The target is speedy protein A-like isoform X1, from Cynipoidea; the sequence shown may be one domain of it.

Target sequence: MSLNFVFKAVSGVLGKMNRNFNFKSCLIDDSGLKKNVLNIKPWQVENFFKIIDEDLAQFFKYDKCCRIADNYLIAMVFIYFIRADFEVEEYTPLNFLAALHLALDMEEDDDNLHSQLQRWLNANDATSYILDERNRVFQRIGYRGSISRKCCESIIRRINPNHSVWRRLRHTNHSGAISVYSRKRNMCPRCLQTDFFLESPTMDSKLSTRNS

Starting binder, the first baseline: SLEEEKEELFEEADQLMEIVKGNPIFKELRKIIKDFMKNLKKAEEQLELEFAHAMFIYLMNKEVKKLMKEAQ

In silico complex, binder last:
Amino acid sequence: MSLNFVFKAVSGVLGKMNRNFNFKSCLIDDSGLKKNVLNIKPWQVENFFKIIDEDLAQFFKYDKCCRIADNYLIAMVFIYFIRADFEVEEYTPLNFLAALHLALDMEEDDDNLHSQLQRWLNANDATSYILDERNRVFQRIGYRGSISRKCCESIIRRINPNHSVWRRLRHTNHSGAISVYSRKRNMCPRCLQTDFFLESPTMDSKLSTRNS
Amino acid sequence: SLEEEKEELFEEADQLMEIVKGNPIFKELRKIIKDFMKNLKKAEEQLELEFAHAMFIYLMNKEVKKLMKEAQ
Repeated sequence: MSLNFVFKAVSGVLGKMNRNFNFKSCLIDDSGLKKNVLNIKPWQVENFFKIIDEDLAQFFKYDKCCRIADNYLIAMVFIYFIRADFEVEEYTPLNFLAALHLALDMEEDDDNLHSQLQRWLNANDATSYILDERNRVFQRIGYRGSISRKCCESIIRRINPNHSVWRRLRHTNHSGAISVYSRKRNMCPRCLQTDFFLESPTMDSKLSTRNS
Repeated sequence: SLEEEKEELFEEADQLMEIVKGNPIFKELRKIIKDFMKNLKKAEEQLELEFAHAMFIYLMNKEVKKLMKEAQ
């Protein structure tokens, strides 16, 4: 079967599927004093997960114990991207790490986790300061940093639900991280964080529009 | 009903899989279809189905357009 014939056949089935199904991609954001509608478009989902899979692949490999970024924090970052109404060019590892810092500020007291984000930002963009970028994201979302657990669960269930990122649960060895996280022995049996801090690998992807 | 819509979409996804099986250049199309079929199985609410459907149509059209351009 020629390629052109295959493309016509595929397009025909897709056209039929689209005409037979009308939908609106909306979620209710019930995190604040008012319920808001989250209008989520497919390109936003695609580009958000490209950051995770490509630009920040090394970060997620490093954070294999999910100490910095568990599934709920990643859902919060996604919601911040939607609230910020980012353009496609703003789907960047810089904005992701900034939004993650904001999510950590809302949910955690461990200052050491925050400092690790600056190191990863420097590896990806040496000219930016993470706190300035976090403040820009916070301002961009109208200072609406609170997100309900129910809203996060809705994102996890509905947005790219097969992605492995949604199975990231903080390892119990790191529960109560402030009291347990210590430089004395330095090595979580699971993640080897001390070695990673000393020689963080460069993120392979550059902040280039041609590589996204 | 939700289950009737899921079954109809699953049958159409199977049809698409048959069209694009075998040829290596359609590998990404097959991946998109497989992911959609997984999402259909998991969907328990109308909104889950709507998100899965919207993503599927978007990704399929984008990949077909890319392949058509590369075939020139």

The structures here, and the effect of every sequence change, are computed from a structure prediction model's confidence in the interface; nothing was measured.

F56->Y

Binder residue F56 sits in helix 3. What happens when this substitution adds a hydroxyl to its ring?

Result: The variant is far inferior by the score, and the baseline stays. F56 rests against the target's L14 and M17; Y56 keeps no steady contact with the target. Nearby, binder residues E12 and F36 also lose M17, and E50 loses F21, while V64 gains V10. A likely reason is that the polar hydroxyl is poorly suited to a greasy patch.

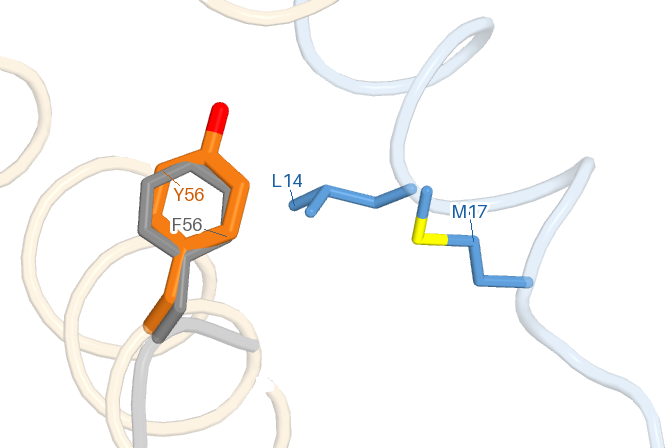
Close-up of F56->Y, with the old side chain in gray, the new one in orange and target residues L14 and M17 in blue. Throughout, dashed lines are the polar contacts of just the one model drawn; a bond that most other predictions lack is treated as absent in the text.

E48->R

E48, also in helix 3, carries a negative charge. Can a long, positively charged side chain replace it?

Result: Predicted binding is greatly reduced, so E48 is kept. In the baseline, E48 forms a salt bridge with the target's R157. With R48 the model settles on no reliable placement, so there are no new contacts to read. Like charges repel, and putting an arginine where the target already presents R157 and R158 probably hurts.

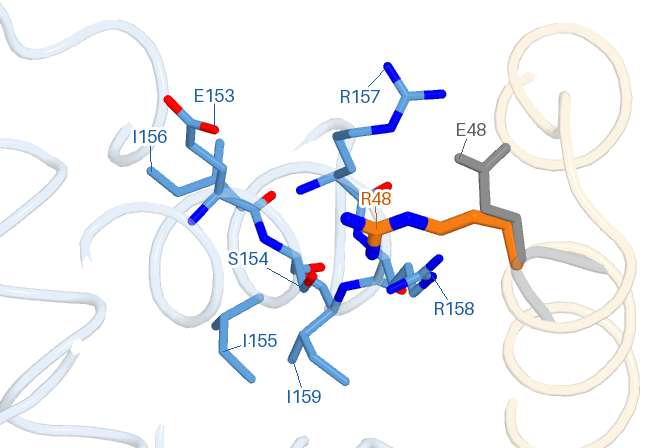
Close-up of E48->R, the variant laid onto the earlier design's pose, with target residues 153 to 159, including R157 and R158.

V64->A

V64 lies further along helix 3. Does trimming it to alanine matter?

Result: Yes; this variant is predicted to bind much worse, and the baseline is unchanged. V64 makes only light contact with the target's F7, V10 and S11, and A64 keeps just a light touch on F7. Elsewhere, L59 loses E46 while I19 gains V6. The smaller side chain offers less hydrophobic surface, which may contribute, but such slight contacts don't fully explain so large a drop.

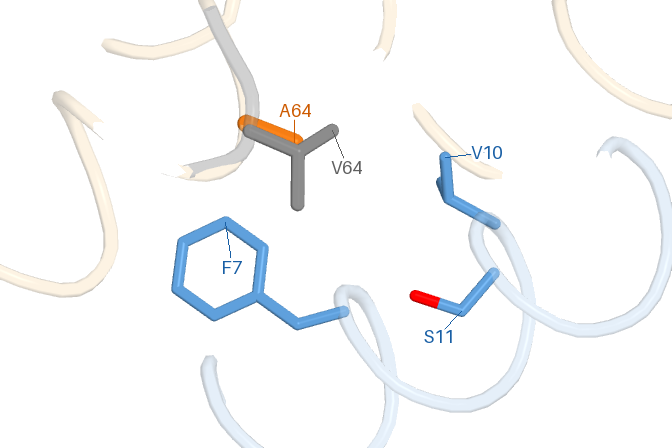
Close-up of V64->A with target residues F7, V10 and S11.

F51->Y

F51 is a helix 3 aromatic. Would tyrosine, with the same ring plus a hydroxyl, serve as well here?

Result: The substitution is inferior by the score and is not carried forward. F51 nestles among the target's C26, L27, I40, R158 and I159. Y51 keeps R158 and I159, loses C26, L27 and I40, and picks up F23, V45, N160 and P161, along with a hydrogen bond to the backbone of N160. H53 also gains a hydrogen bond to the backbone of M17. The added polar contacts evidently don't compensate, perhaps because the hydroxyl disfavors the old hydrophobic setting.

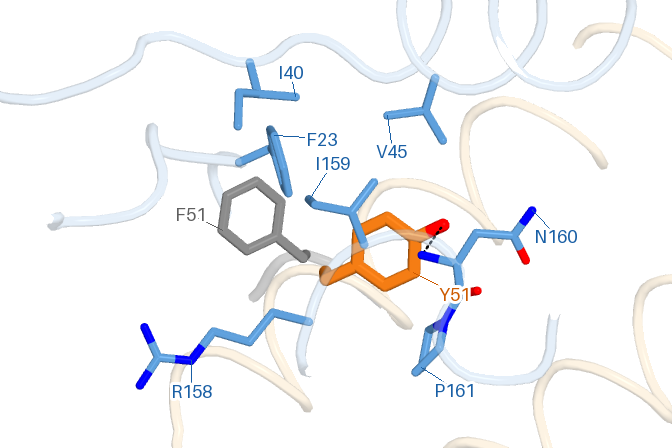
Close-up of F51->Y with target residues F23, I40, V45, R158, I159, N160 and P161.

E45->D

E45 sits in the loop before helix 3. What does a shorter side chain with the same negative charge do?

Result: The variant is predicted to bind better, and D45 joins the baseline. E45 forms a salt bridge with the target's R158; D45 is modelled bridging both R157 and R158. E48 also comes to rest against R157, while F51 gives up C26. Keeping the acid while reaching a second arginine is a plausible source of the gain.

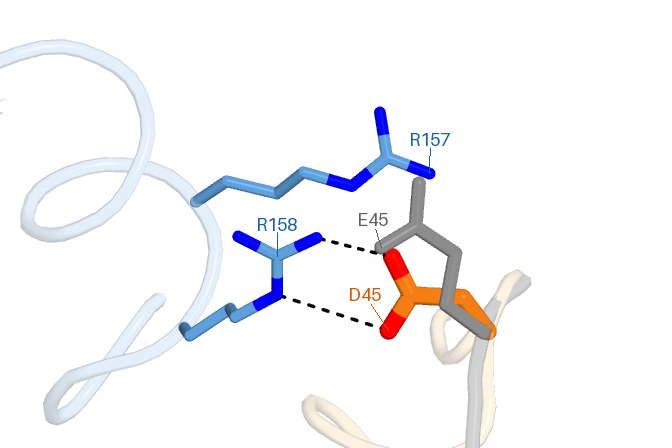
Close-up of E45->D with target residues R157 and R158.

I57->V

On the baseline with D45, I57 in helix 3 loses a single carbon. Is that enough to notice?

Result: It is: predicted binding is reduced, and I57 stays. The isoleucine touches the target's L14 and N18, whereas V57 only grazes N18. Several neighbors shift, with E5 and L9 gaining F21, H53 gaining M17, and A54 losing F21. The shorter side chain probably fills the space beside L14 less well, and the gains nearby don't make up for it.

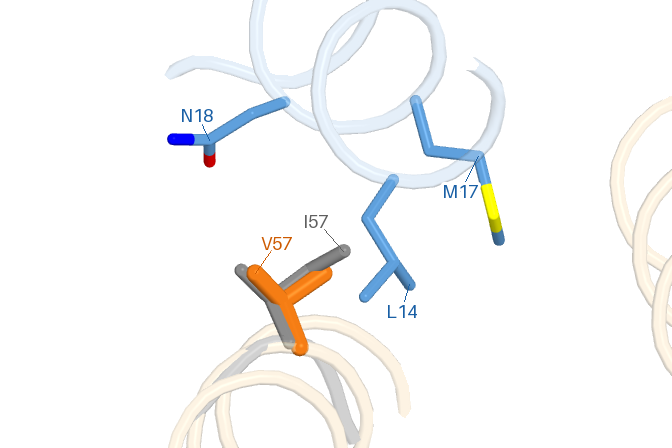
Close-up of I57->V with target residues L14, M17 and N18.

F56->Y, with D45 in place

The same substitution can be asked again now that the loop has changed. Does the new baseline alter the answer?

Result: No, this variant is again far inferior by the score. Y56 once more has no steady contact, where F56 met the target's L14 and M17. F36 loses M17, E50 loses F21 and F51 loses L27. The same inference holds: a hydroxyl appears costly in this hydrophobic spot, whichever acid occupies position 45.

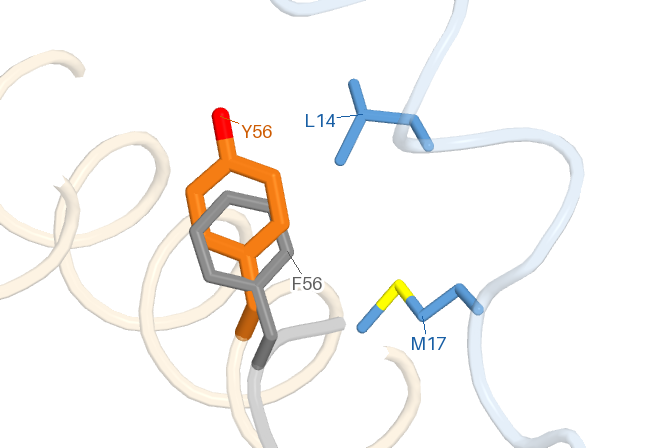
Close-up of F56->Y in the later baseline, with target residues L14 and M17.

E12->Y

E12 belongs to helix 1. What if its charge is exchanged for a large aromatic ring?

Result: Predicted binding is essentially unchanged, and E12 remains. E12 lies against the target's M17; Y12 covers V13 and K16 as well, and I57 also gains M17. More contact brings no predicted advantage, and the contacts don't say why. This position seems tolerant of quite different side chains.

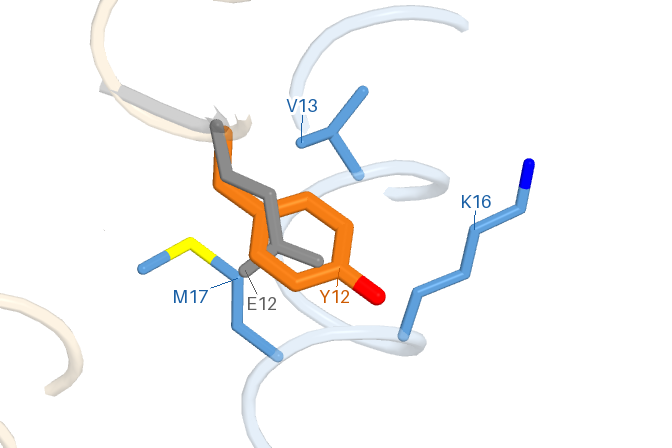
Close-up of E12->Y with target residues V13, K16 and M17.

F36->W

F36, in helix 2, is already aromatic. Is a bigger aromatic an upgrade?

Result: The larger ring is predicted to bind much worse, so F36 is retained. Both F36 and W36 sit against the target's M17. H53 gains M17, and E48 loses R158. These small changes don't account for the size of the drop; the extra bulk of tryptophan may simply fit poorly.

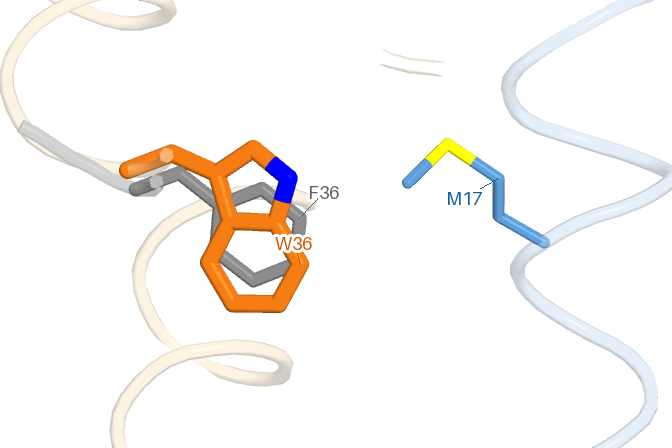
Close-up of F36->W with target residue M17.

M68->W

M68 lies near the end of helix 3. Does a broad aromatic ring help there?

Result: By the score the two are about level, and the baseline keeps M68. The methionine rests on the target's F7, and W68 holds that contact while adding N4. Since the hydrophobic contact with F7 is present in both, it makes sense that little changes; reaching N4 brings no visible benefit.

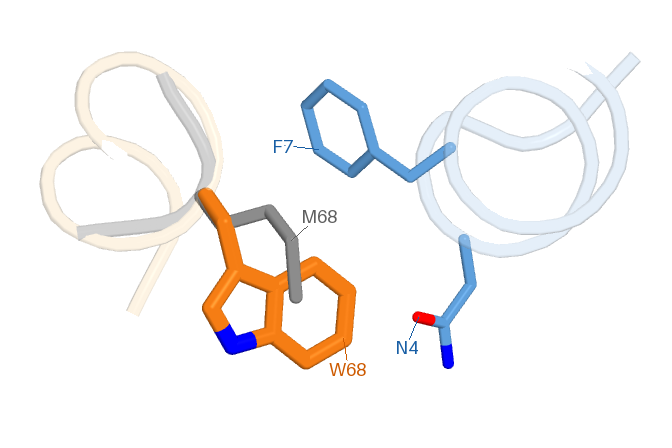
Close-up of M68->W with target residues N4 and F7.

E44->Q

E44 is next to D45 in the loop. Does it need its charge, or will a neutral side chain of similar shape do?

Result: The neutral version is predicted to bind worse and is set aside. In the baseline, E44 makes a salt bridge with the target's R157; Q44 replaces it with a hydrogen bond to the same residue. Q15 gains V13, without rescuing the score. Losing the attraction between opposite charges is the likely cost.

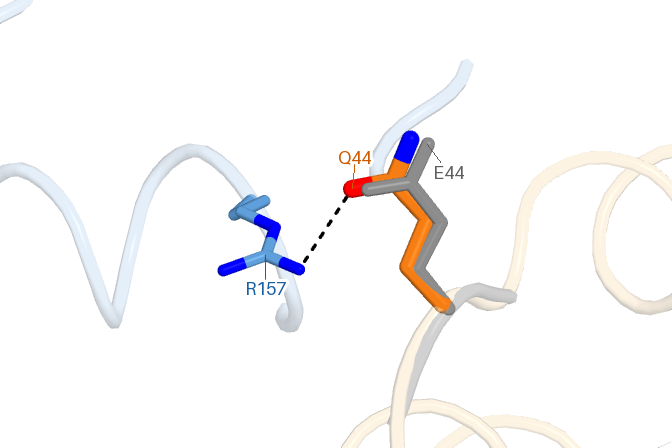
Close-up of E44->Q with target residue R157.

D45->M

D45 came in with an earlier substitution. Could a flexible hydrophobic side chain take its place?

Result: Predicted binding is reduced, and D45 stays. The aspartate bridges the target's R157 and R158, while M45 merely brushes R158. Q15 again gains V13. Methionine cannot offer the charge that pairs with arginine, which probably explains the loss.

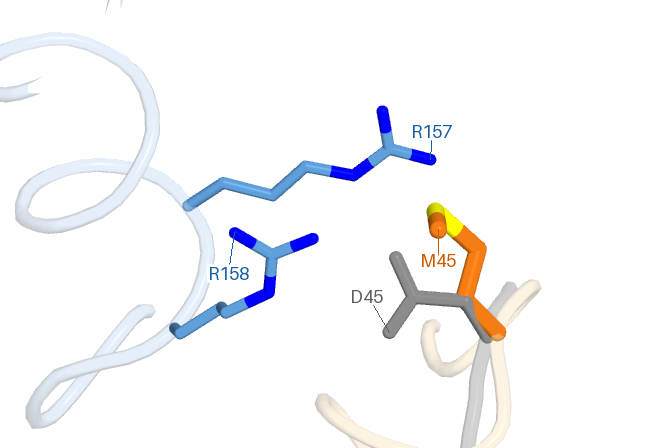
Close-up of D45->M with target residues R157 and R158.

L59->K

L59, in helix 3, lies near the target's acidic E46. Would a positive charge be a better partner?

Result: The lysine variant is inferior by the score, and L59 is kept. L59 touches E46, but K59 makes no steady contact with the target at all, and E48 loses R158. Opposite charge on paper does not guarantee a modelled salt bridge. The lost leucine contact may be part of the cost.

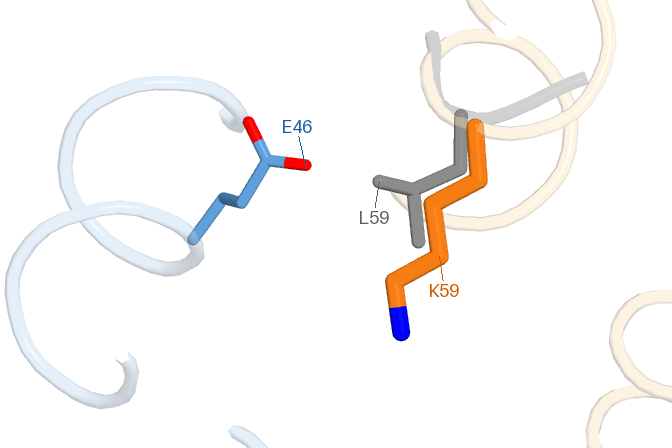
Close-up of L59->K with target residue E46.

E48->A

E48 returns to question, this time with its side chain cut back to a small, neutral one. Can the interface spare the charge?

Result: The variant is superior by the score, and A48 joins D45 in the baseline. E48 contacts the target's R157 and R158 and bridges R157; A48 touches only R158. F51 also loses R158. Meanwhile N39 exchanges its hydrogen bond to the N162 side chain for one to the backbone of N162, and gains another to N160. The contacts at position 48 alone would not predict a gain, so the improvement may come from N39's new arrangement.

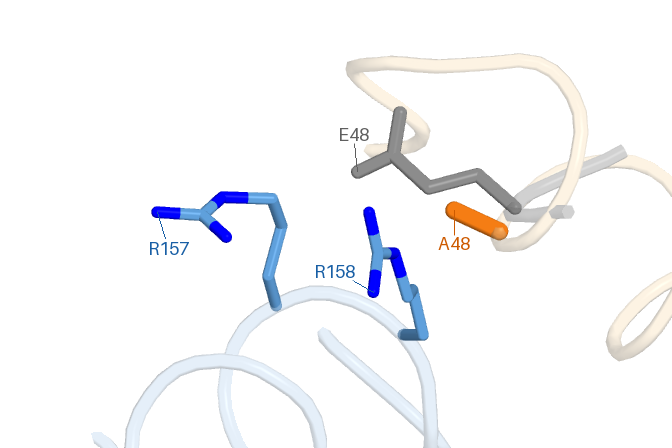
Close-up of E48->A with target residues R157 and R158.

M68->L

With A48 in place, M68 is tested again. Does a branched hydrophobic side chain differ from a straight one?

Result: Hardly: predicted binding is unchanged, and M68 stays. Both side chains rest on the target's F7. They are similarly greasy and of similar size, which fits the even outcome.

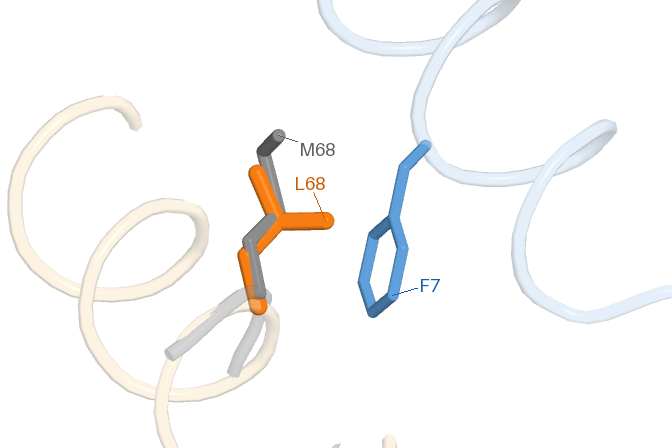
Close-up of M68->L with target residue F7.

The final design

The best design overall is the starting binder with E45->D/E48->A. It is predicted to bind far better than the start, with a confidently modelled interface.

Final binder sequence: SLEEEKEELFEEADQLMEIVKGNPIFKELRKIIKDFMKNLKKAEDQLALEFAHAMFIYLMNKEVKKLMKEAQ

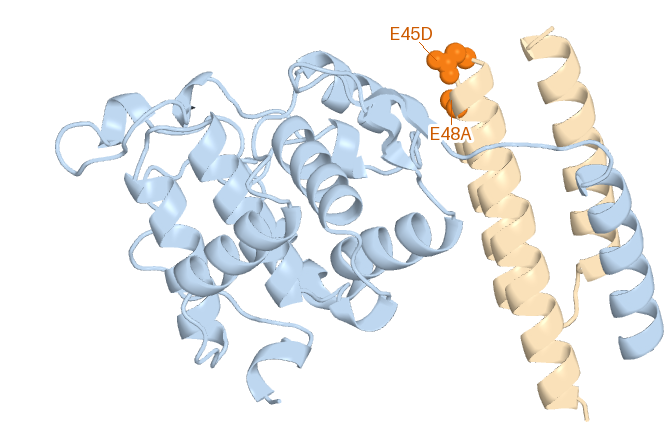
The whole final complex, with the target in pale blue, the binder in pale orange, and the side chains that differ from the start as orange spheres.

What this target wants from a binder

The predictions favor a hydrophobic helix 3 face. Position 56 wants phenylalanine beside the target's L14 and M17, and tyrosine fails there in both baselines. Position 51 also prefers phenylalanine to tyrosine, position 57 isoleucine to valine, and position 59 leucine to lysine. V64 should not be trimmed to alanine, and F36 in helix 2 should not be enlarged to tryptophan, though the contacts explain neither result well.

Near the target's R157 and R158, the loop wants acids: aspartate at 45, ahead of glutamate and methionine, and glutamate at 44 rather than glutamine, although the final model shows no clear contact from E44. Acid is not needed everywhere, however. At 48, alanine is favored over glutamate, and arginine is the choice to avoid.

Positions 12 and 68 are forgiving. Tyrosine at 12, and tryptophan or leucine at 68, score about level with the original residues, so extra contact there is no promise of stronger predicted binding.